The target is a DUF538 family protein from Tracheophyta, possibly one domain of a longer chain.

Target sequence: MADQDLKKDAVVWKGPESLKQAISLLEEFKLPGGLLPLEEVIEVGYVKATGYMWITTAKKIEHNFAKIKKLVSYSTSIHGFLSDKKIAKLQGVKAKELLIWAPVGQIMADADDAVKSVHFKSFAGITKTFPTEAFALGE

Starting binder sequence: VFHFLSYKEQKKIAFILVKVLADRIDRLNGNAAPDSELTVDLNADDEVDVDQDVDELMSIAYELYRYYLRSQ

Here is the predicted structure of the unmutated complex.
């Protein structure tokens, strides 16, 4: 699908405030705001009709989620589709698995009232599940 | 190995091996969250889009497997 078609009718936020908008979008869809601990965000776009979201940053970052002991990389171009408790078709996010960087294709929050978890789906049917508090803002 | 499988199927198996072995090694070395869980849905039919080809993934899986065995 052409990039221009995906961004049709998007709301766009630019500059320093755009990170706050990305965090607000995550929280609106009941996802932890700390999932995207980005820096130097240039713009955030969101298409309400499709849920398409993109984020552009000035440089790639690597973030260590200490509570799960996972190093995650974030490309200068991140995009995916937001829906209730979910980011699908995620691009630009990879997790370090000893000798390789494995792409993260989907993130999903658990609706279970007793236990709150976040599920990271990779390829080949592999899912890793972690407690939601590992991804609170500032973690 | 596994010449009777397609390239896509071979890459899927190799990727699963790397991910499972890496997870077990992290747990063995105390480098995994105690509350975390790994699951595999073998019925998934997606294409594995990683930088490594099948031969590279299998080589990595073999190295991880040998490391795991020596660390028991």
């Amino acid at each position: 699908m052409a990039d221009q078609d995906l961004k049709k009718d998007a709301v766009v936020w630019k500059g320093p405030e755009s990170l706050k908008q990305a965090i607000s979008l995550l929280e609106e869809f009941k996802l932890p705001g700390g999932l995207l601990p980005l820096e130097e965000v240039i713009e955030v776009g969101y298409v309400k009709a499709t849920g398409y979201m993109w984020i552009t940053t000035a440089k790639k970052i690597e973030h260590n989620f200490a509570k799960i002991k996972k190093l995650v990389s974030y490309s200068t171009s991140i995009h995916g589709f937001l829906s209730d408790k979910k980011i699908a078709k995620l691009q630009g996010v990879k997790a370090k698995e000893l000798l390789i960087w494995a792409p993260v294709g989907q993130i999903m929050a658990d609706a279970d009232d007793a236990v709150k978890s976040v599920h990271f789906k990779s390829f080949a049917g592999i899912t890793k599940t972690f407690p939601t508090e590992a991804f609170a803002l500032g973690e | 190995v596994f010449h009777f499988l397609s390239y896509k199927e071979q890459k899927k198996i190799a990727f699963i091996l790397v991910k499972v072995l890496a997870d077990r090694i992290d747990r063995l070395n105390g480098n995994a969250a105690p509350d975390s869980e790994l699951t595999v849905d073998l019925n998934a039919d997606d294409e594995v889009d990683v930088d490594q080809d099948v031969d590279e993934l299998m080589s990595i899986a073999y190295e991880l497997y040998r490391y795991y065995l020596r660390s028991q």

Everything reported here, structures and outcomes alike, is computed rather than measured: the rankings are in silico predictions of binding, taken from a model's own confidence in the interface.

Round 1 applies four changes to the starting design, which is the first running best: K12→R, N31→K, A33→F and S36→N. K12, on the binder's first helix, lies against the target's A124. The other three sit in the loop after that helix, where N31 only grazes the target's K69, A33 rests on I68 and S36 rests on F130. The predicted consequence of the four changes for complex formation with the target is a large loss, so the starting design remains the running best. The model places this variant without confidence, so its new contacts cannot be read. N31→K brings a positive charge towards the target's K69, which may be part of the cost, but the round does not separate the four changes.

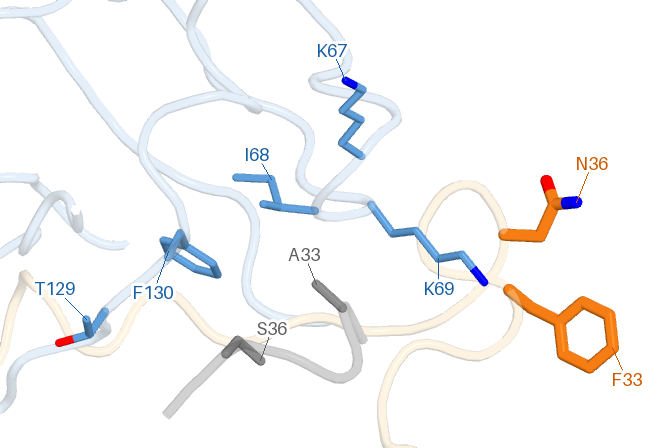
Close-up of S36→N and A33→F laid onto the earlier design's pose, with the old side chains gray, the new ones orange and the target's K67, I68, K69, T129 and F130 blue. Only one of the repeated predictions is pictured each time, with dashes for its possible hydrogen bonds; some don't hold up in repeat predictions, and the text doesn't count them.

Round 2 returns to the starting design and changes F15→L, A22→H, N31→L and D46→A. F15, on the first helix, touches the target's I100, A102, S122, F123 and I126. A22, further along the same helix, sits against E97 and L98, and N31 again only grazes K69. D46, in a loop, lies on F123, and its side chain hydrogen-bonds to the backbone of A124. The complex formed by the target and the binder bearing these four changes is predicted to be much looser than with the running best, which stays in place. No reliable pose comes with the prediction. Alanine at 46 has no polar group with which to replace the aspartate's hydrogen bond, a likely contributor, though the share of each change is unknown.

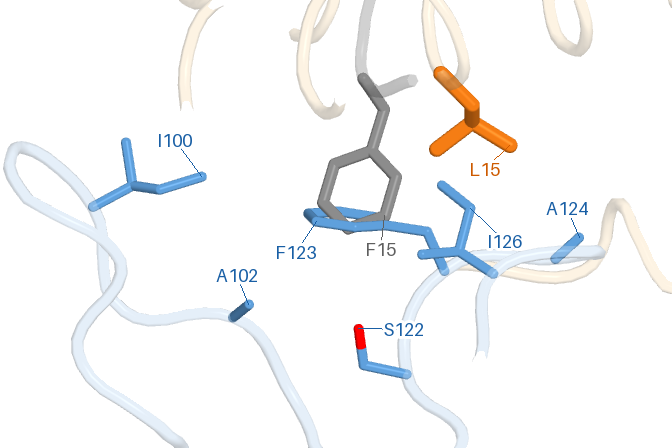
Close-up of F15→L beside the target's I100, A102, S122, F123, A124 and I126.

Round 3 changes F15→W, S36→Y, D41→E and D49→K, again on the starting design. F15 holds the same five target residues as before, and S36 rests on F130. D41, in the loop after the binder's first strand, pairs backbone to backbone with the target's G125, while D49, in a later loop, lies against F123. Binding after these changes is predicted to be far weaker, and the starting design is kept. The pose is again too uncertain to show what the new side chains do. Tryptophan is bulkier than phenylalanine and may not fit the space F15 fills, but three other changes accompany it.

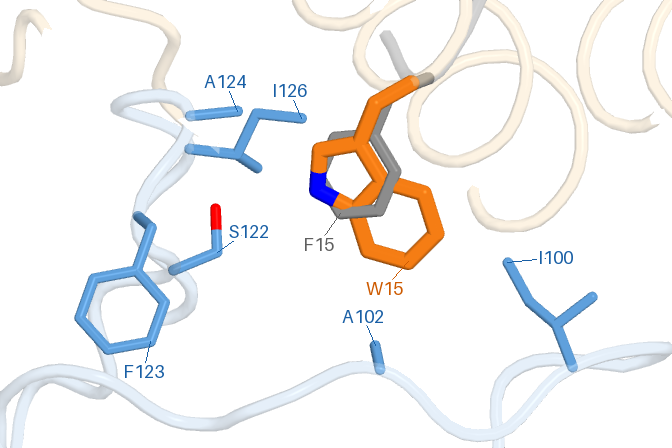
Close-up of F15→W beside the target's I100, A102, S122, F123, A124 and I126.

Round 4 changes D35→G, E37→T, Q52→L and Y67→R. D35, in the loop before the first strand, rests on the target's P131. E37, on that strand, pairs backbone to backbone with T129. Q52, in the loop before the second helix, lies against I100, and Y67, on the second helix, has no steady contact with the target. For the binder in complex with the target, the four changes together are predicted to enhance affinity, and this variant becomes the running best. G35 now only skims T129 and P131, T37 keeps the strand pairing, L52 stays on I100 and R67 reaches L99. Elsewhere, A33 adds F130, I60 adds I100 and E63 adds L99, while F15 lets go of A102. Leucine is a more natural neighbor than glutamine for the greasy I100, which may help, but the gain belongs to the set and not to any one member.

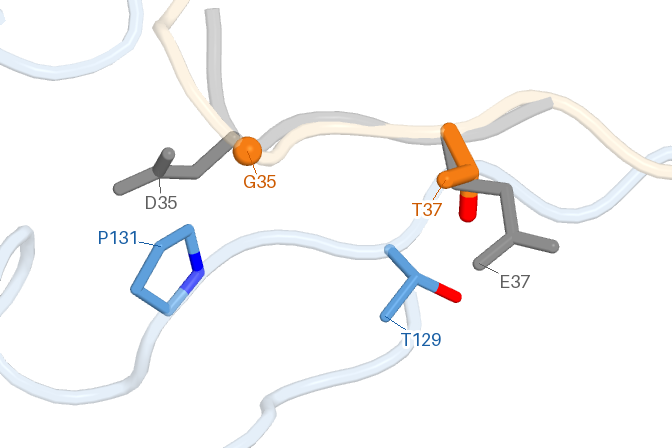
Close-up of E37→T and D35→G beside the target's T129 and P131.

Round 5 builds on that design with K12→N, D23→W, D26→L and L64→S. K12 now makes only slight contact with the target's A124. D23 and D26, both on the first helix, form salt bridges with K128 and K70 respectively, although D26 also sits near the like-charged E97. L64, on the second helix, lies against L98 and L99. Flagging the four changes: they are probably much looser than the running best by the model's prediction, and they are not carried forward. The variant has no trustworthy pose. The changes remove two acidic side chains that face target lysines, and losing both attractions is a plausible cause, though L64→S also puts a small polar group where a greasy one was.

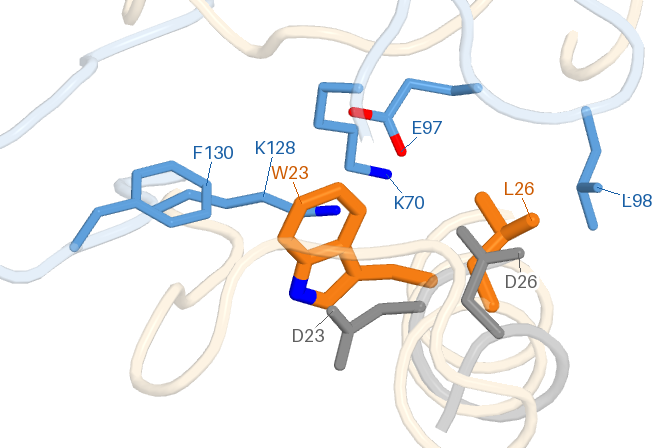
Close-up of D26→L and D23→W laid onto the earlier design's pose, beside the target's K70, E97, L98, K128 and F130.

Round 6 makes one change, K19→M. K19 sits mid-way along the first helix, where it touches the target's E97, A102 and I126 and forms a salt bridge with E97. In the K19→M variant, the bond with the target is predicted to be stronger than in the running best, and the variant takes over that role. M19 keeps all three neighbors but gives up the salt bridge, and L38 loses its contact with I126. The likely reason is that an uncharged, greasy side chain suits A102 and I126 better than a lysine does, and that this outweighs the lost charge pair. As the only change, it accounts for the predicted gain.

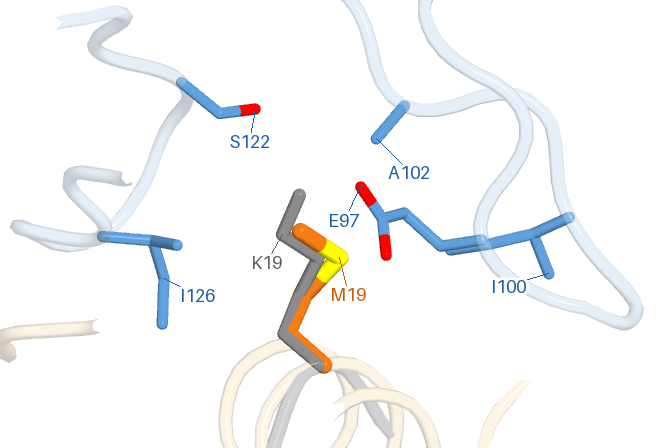
Close-up of K19→M beside the target's E97, I100, A102, S122 and I126.

Round 7 changes E47→A. E47 is a loop residue that makes only passing contact with the target's F123. The predicted consequence for complex formation is no real difference, and the running best is unchanged. A47 has the same passing contact. The side chain does little at the interface in either form, which probably explains why its charge can be removed without effect.

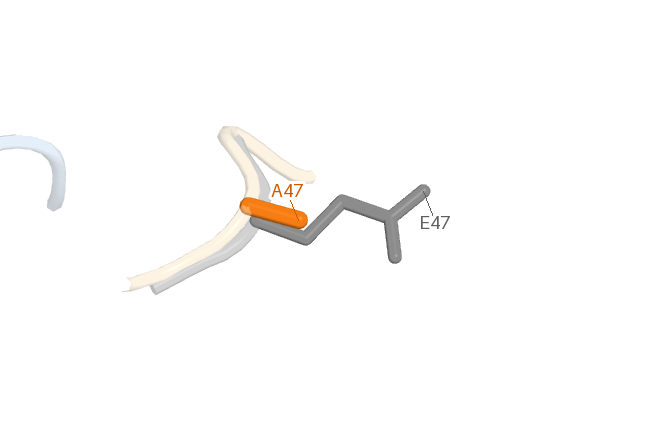
Close-up of E47→A, where no target residue is near enough to be drawn.

Round 8 changes A33→R. In the running best, A33 sits in the loop after the first helix and rests on the target's I68 and F130. The complex formed by the target and the binder bearing A33→R is predicted to be about as tight as with the running best, which is retained. R33 makes new contacts: its side chain hydrogen-bonds to the backbone of K67, forms a salt bridge with E133, and lies against I68 and P131, while F130 is given up. The contacts alone do not explain why these additions bring no predicted gain.

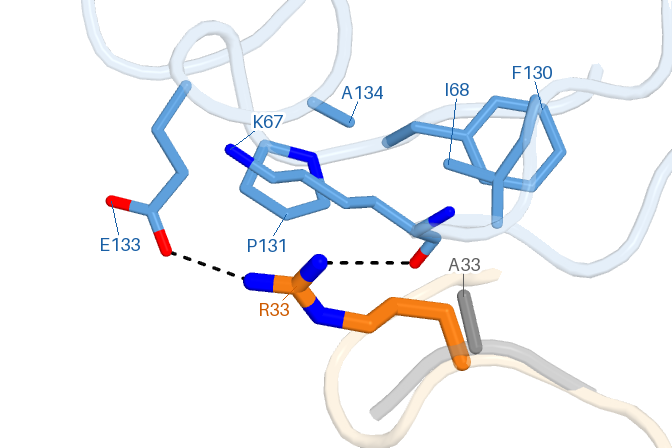
Close-up of A33→R beside the target's K67, I68, F130, P131, E133 and A134.

Round 9 changes A22→F, G30→N, L38→V and A44→K. A22, on the first helix, sits against the target's E97 and L98. G30, just after the helix, gives a backbone hydrogen bond to K69. L38, on the first strand, lies on K128, and A44, in a loop, touches A124. Binding after these changes is predicted to be far weaker, and the variant is dropped. F22, V38 and K44 all keep their old neighbors, and K44 adds G125, while K12 and F15 both gain A124. On the other side, N30 only brushes K69, D23 loses both its packing and its salt bridge with K128, and I25 leaves L98. The lost attraction between D23 and K128 probably contributes, but which change causes it is not resolved.

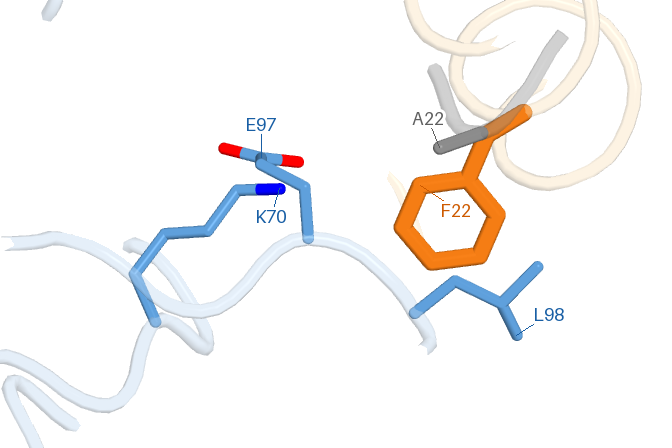
Close-up of A22→F beside the target's K70, E97 and L98.

Round 10 changes V40→I. V40 is on the first strand and rests against the target's I126. For the binder in complex with the target, V40→I is predicted to be an affinity-neutral change, so the running best stands. I40 meets I126 just as V40 did. The two side chains are both greasy and differ by a single carbon, which fits the lack of effect.

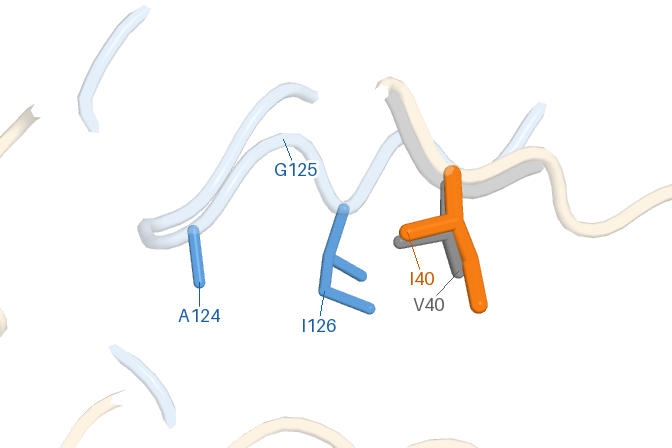
Close-up of V40→I beside the target's A124, G125 and I126.

Round 11 changes D49→A. D49 lies in a loop, against the target's F123. Flagging D49→A: it is probably indistinguishable from the running best, according to the model, and is not adopted. A49 leaves F123 and makes only light contact with P103. K11 and K12 move onto F123, K12 also touches A124, and A44 loses A124. The two lysines may make up for the contact that the aspartate gave.

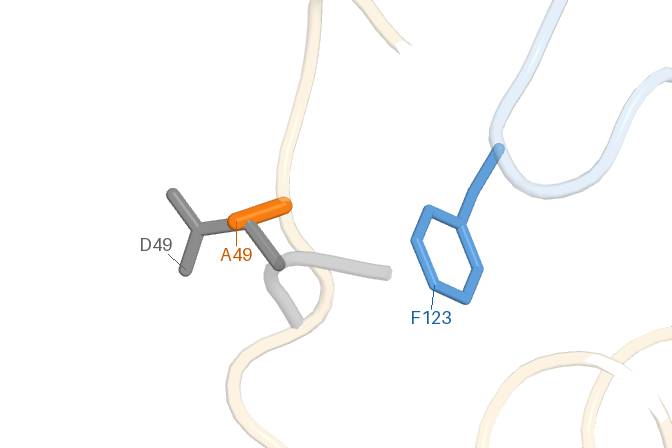
Close-up of D49→A beside the target's F123.

Round 12 changes L64→I. L64, on the second helix, lies against the target's L98 and L99. In the L64→I variant, the bond with the target is predicted to be about as strong as in the running best, which remains in use. I64 touches the same two leucines. Leucine and isoleucine are equal in size and similarly greasy, so the surface they offer probably differs little.

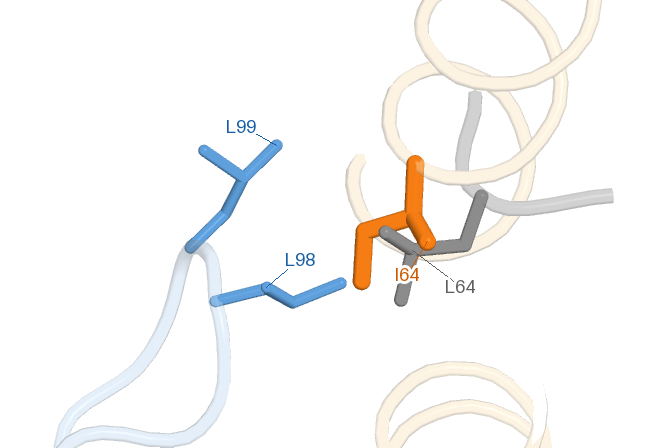
Close-up of L64→I beside the target's L98 and L99.

Round 13 changes F15→I, I16→L, I25→L and N31→I. F15 here touches the target's I100, F123 and I126. Next to it on the first helix, I16 lies on A124 and I126. I25, near the helix end, rests on L98, and N31, in the loop beyond, grazes K69. The predicted consequence for complex formation is a large loss, and the running best is kept. I15 holds only F123, L16 and L25 keep their neighbors, and I31 settles on K69. K12 gains A124, M19 gains F123 and L38 gains I126, while G30 loses its hydrogen bond to K69, V40 leaves I126 and A44 leaves A124. Isoleucine is smaller than phenylalanine and has no aromatic ring, so it probably fills the space at 15 less well, though the other changes may share in the loss.

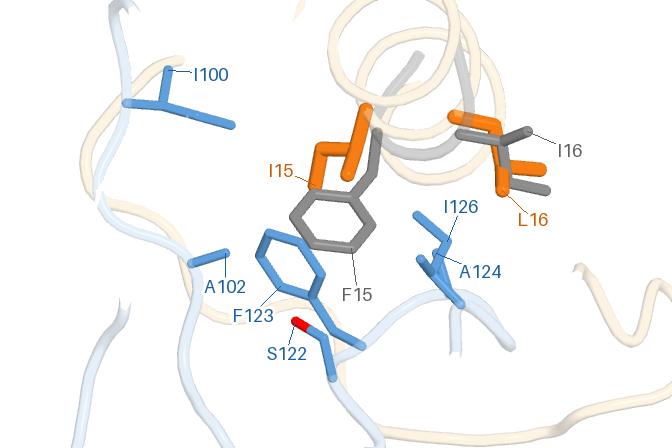
Close-up of F15→I and I16→L beside the target's I100, A102, S122, F123, A124 and I126.

Round 14 changes E63→F. E63, on the second helix, lies against the target's L99. The complex formed by the target and the binder bearing E63→F is predicted to be no different, or nearly so, from that of the running best, which is retained. F63 makes no steady contact with the target and R67 also loses L99, while K12 gains A124. The contacts give no clear reason why losing two touches on L99 costs so little.

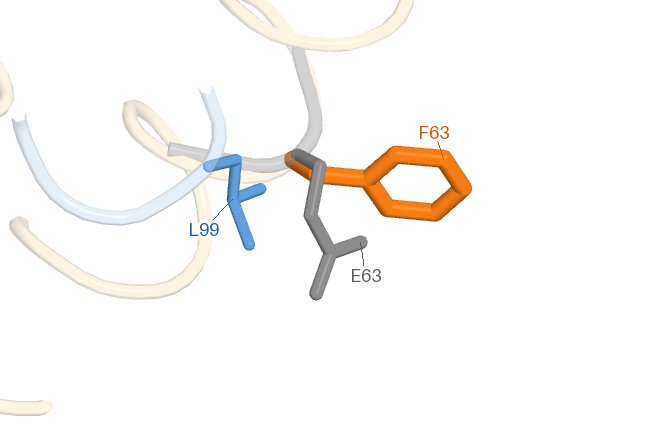
Close-up of E63→F beside the target's L99.

Round 15 changes P34→L. P34 is in the loop before the first strand and only brushes the target's P131. Binding after P34→L is predicted to be about the same, and the running best carries on. L34 brushes P131 just as lightly. With so little contact before or after, the side chain here probably matters little to the interface.

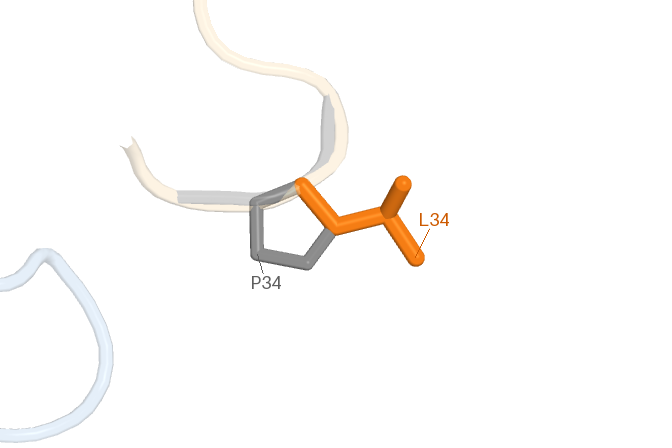
Close-up of P34→L, where no target residue is near enough to be drawn.

Round 16 changes I16→R. I16, on the first helix, rests on the target's A124 and I126. For the binder in complex with the target, I16→R is predicted to be an affinity-enhancing change, and it gives a new running best. R16 still lies against A124 and I126, and its side chain adds a hydrogen bond to the backbone of A124. K12 also gains A124, and D41 gains G125. Arginine is long enough to keep the greasy contact and polar enough to add the hydrogen bond, which is the likely source of the gain. No other change is involved.

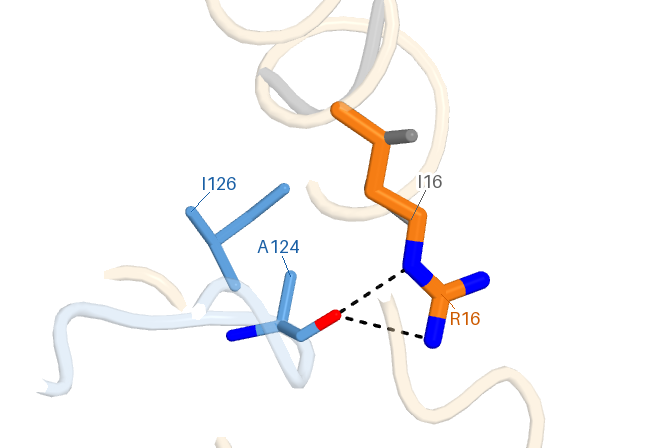
Close-up of I16→R beside the target's A124 and I126.

Round 17 changes Q10→K. Q10 is near the start of the first helix and has no steady contact with the target. Flagging Q10→K: it is probably indistinguishable from the running best in the model's prediction, and it is left out. K10 does not reach the target either, which fits the absence of any effect.

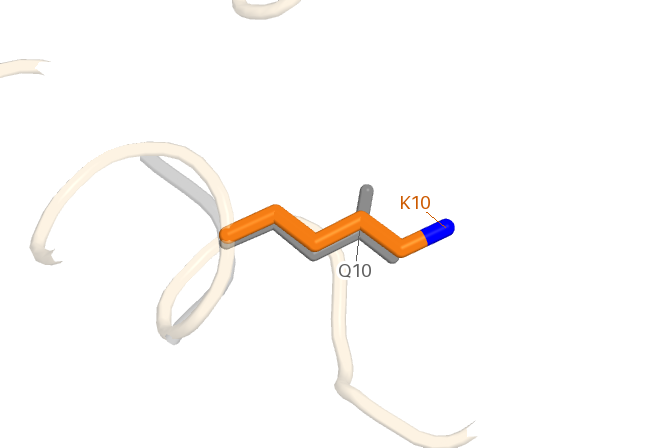
Close-up of Q10→K, where no target residue is near enough to be drawn.

The overall best is therefore the round 16 design, which carries D35→G, E37→T, Q52→L, Y67→R, K19→M and I16→R. It is predicted to bind far more tightly than the starting design.

Final binder sequence: VFHFLSYKEQKKIAFRLVMVLADRIDRLNGNAAPGSTLTVDLNADDEVDVDLDVDELMSIAYELYRRYLRSQ

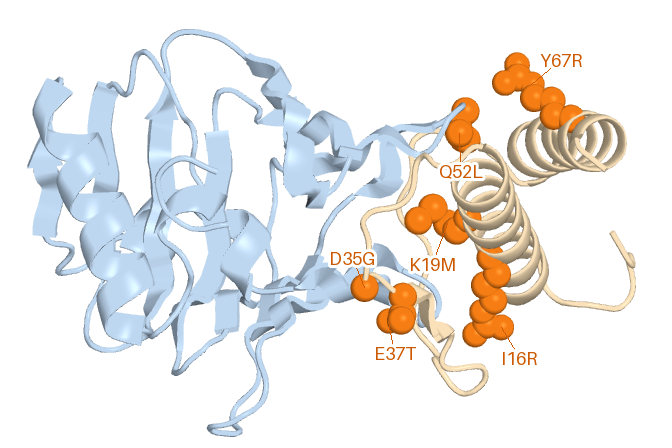
The whole final complex, with the target pale blue, the binder pale orange and the side chains that differ from the start shown as orange spheres.

The predictions favor a binder whose first helix presents a mostly greasy face with polar groups at chosen points. Position 15 sits among the target's I100, S122, F123 and I126 and appears to want phenylalanine: leucine, tryptophan and isoleucine all appear in variants that fall far behind, though never alone. Position 19 favors methionine over lysine, and position 16 favors arginine over isoleucine. Both preferences come from single changes. Position 22, against E97 and L98, probably wants a small residue, since histidine and phenylalanine both occur in much weaker sets.

Acidic residues at 23 and 26 answer the target's K128 and K70 and are best kept, although they were replaced only together and alongside other changes. D46, which hydrogen-bonds to the backbone of A124, also looks worth keeping, on similarly shared evidence. Along the first strand and the loop after it, residues 37, 39 and 41 pair with the target through their backbones. Position 37 accepts threonine within a favorable set, so there the backbone pairing seems to matter more than the original side chain. G30 offers K69 another backbone hydrogen bond, which is missing in two of the much weaker variants.

Around the target's L98, L99 and I100, greasy side chains at 52, 60 and 64 suit the surface. Leucine and isoleucine serve equally well at 64, whereas serine there belongs to a losing set. Positions 10, 34, 40, 47, 49 and 63 each tolerate the one single change tried, as does 33 with arginine, so they offer little predicted leverage. What to avoid, as far as these predictions go, is replacing F15, giving up the acids that face the target's lysines, and enlarging position 22.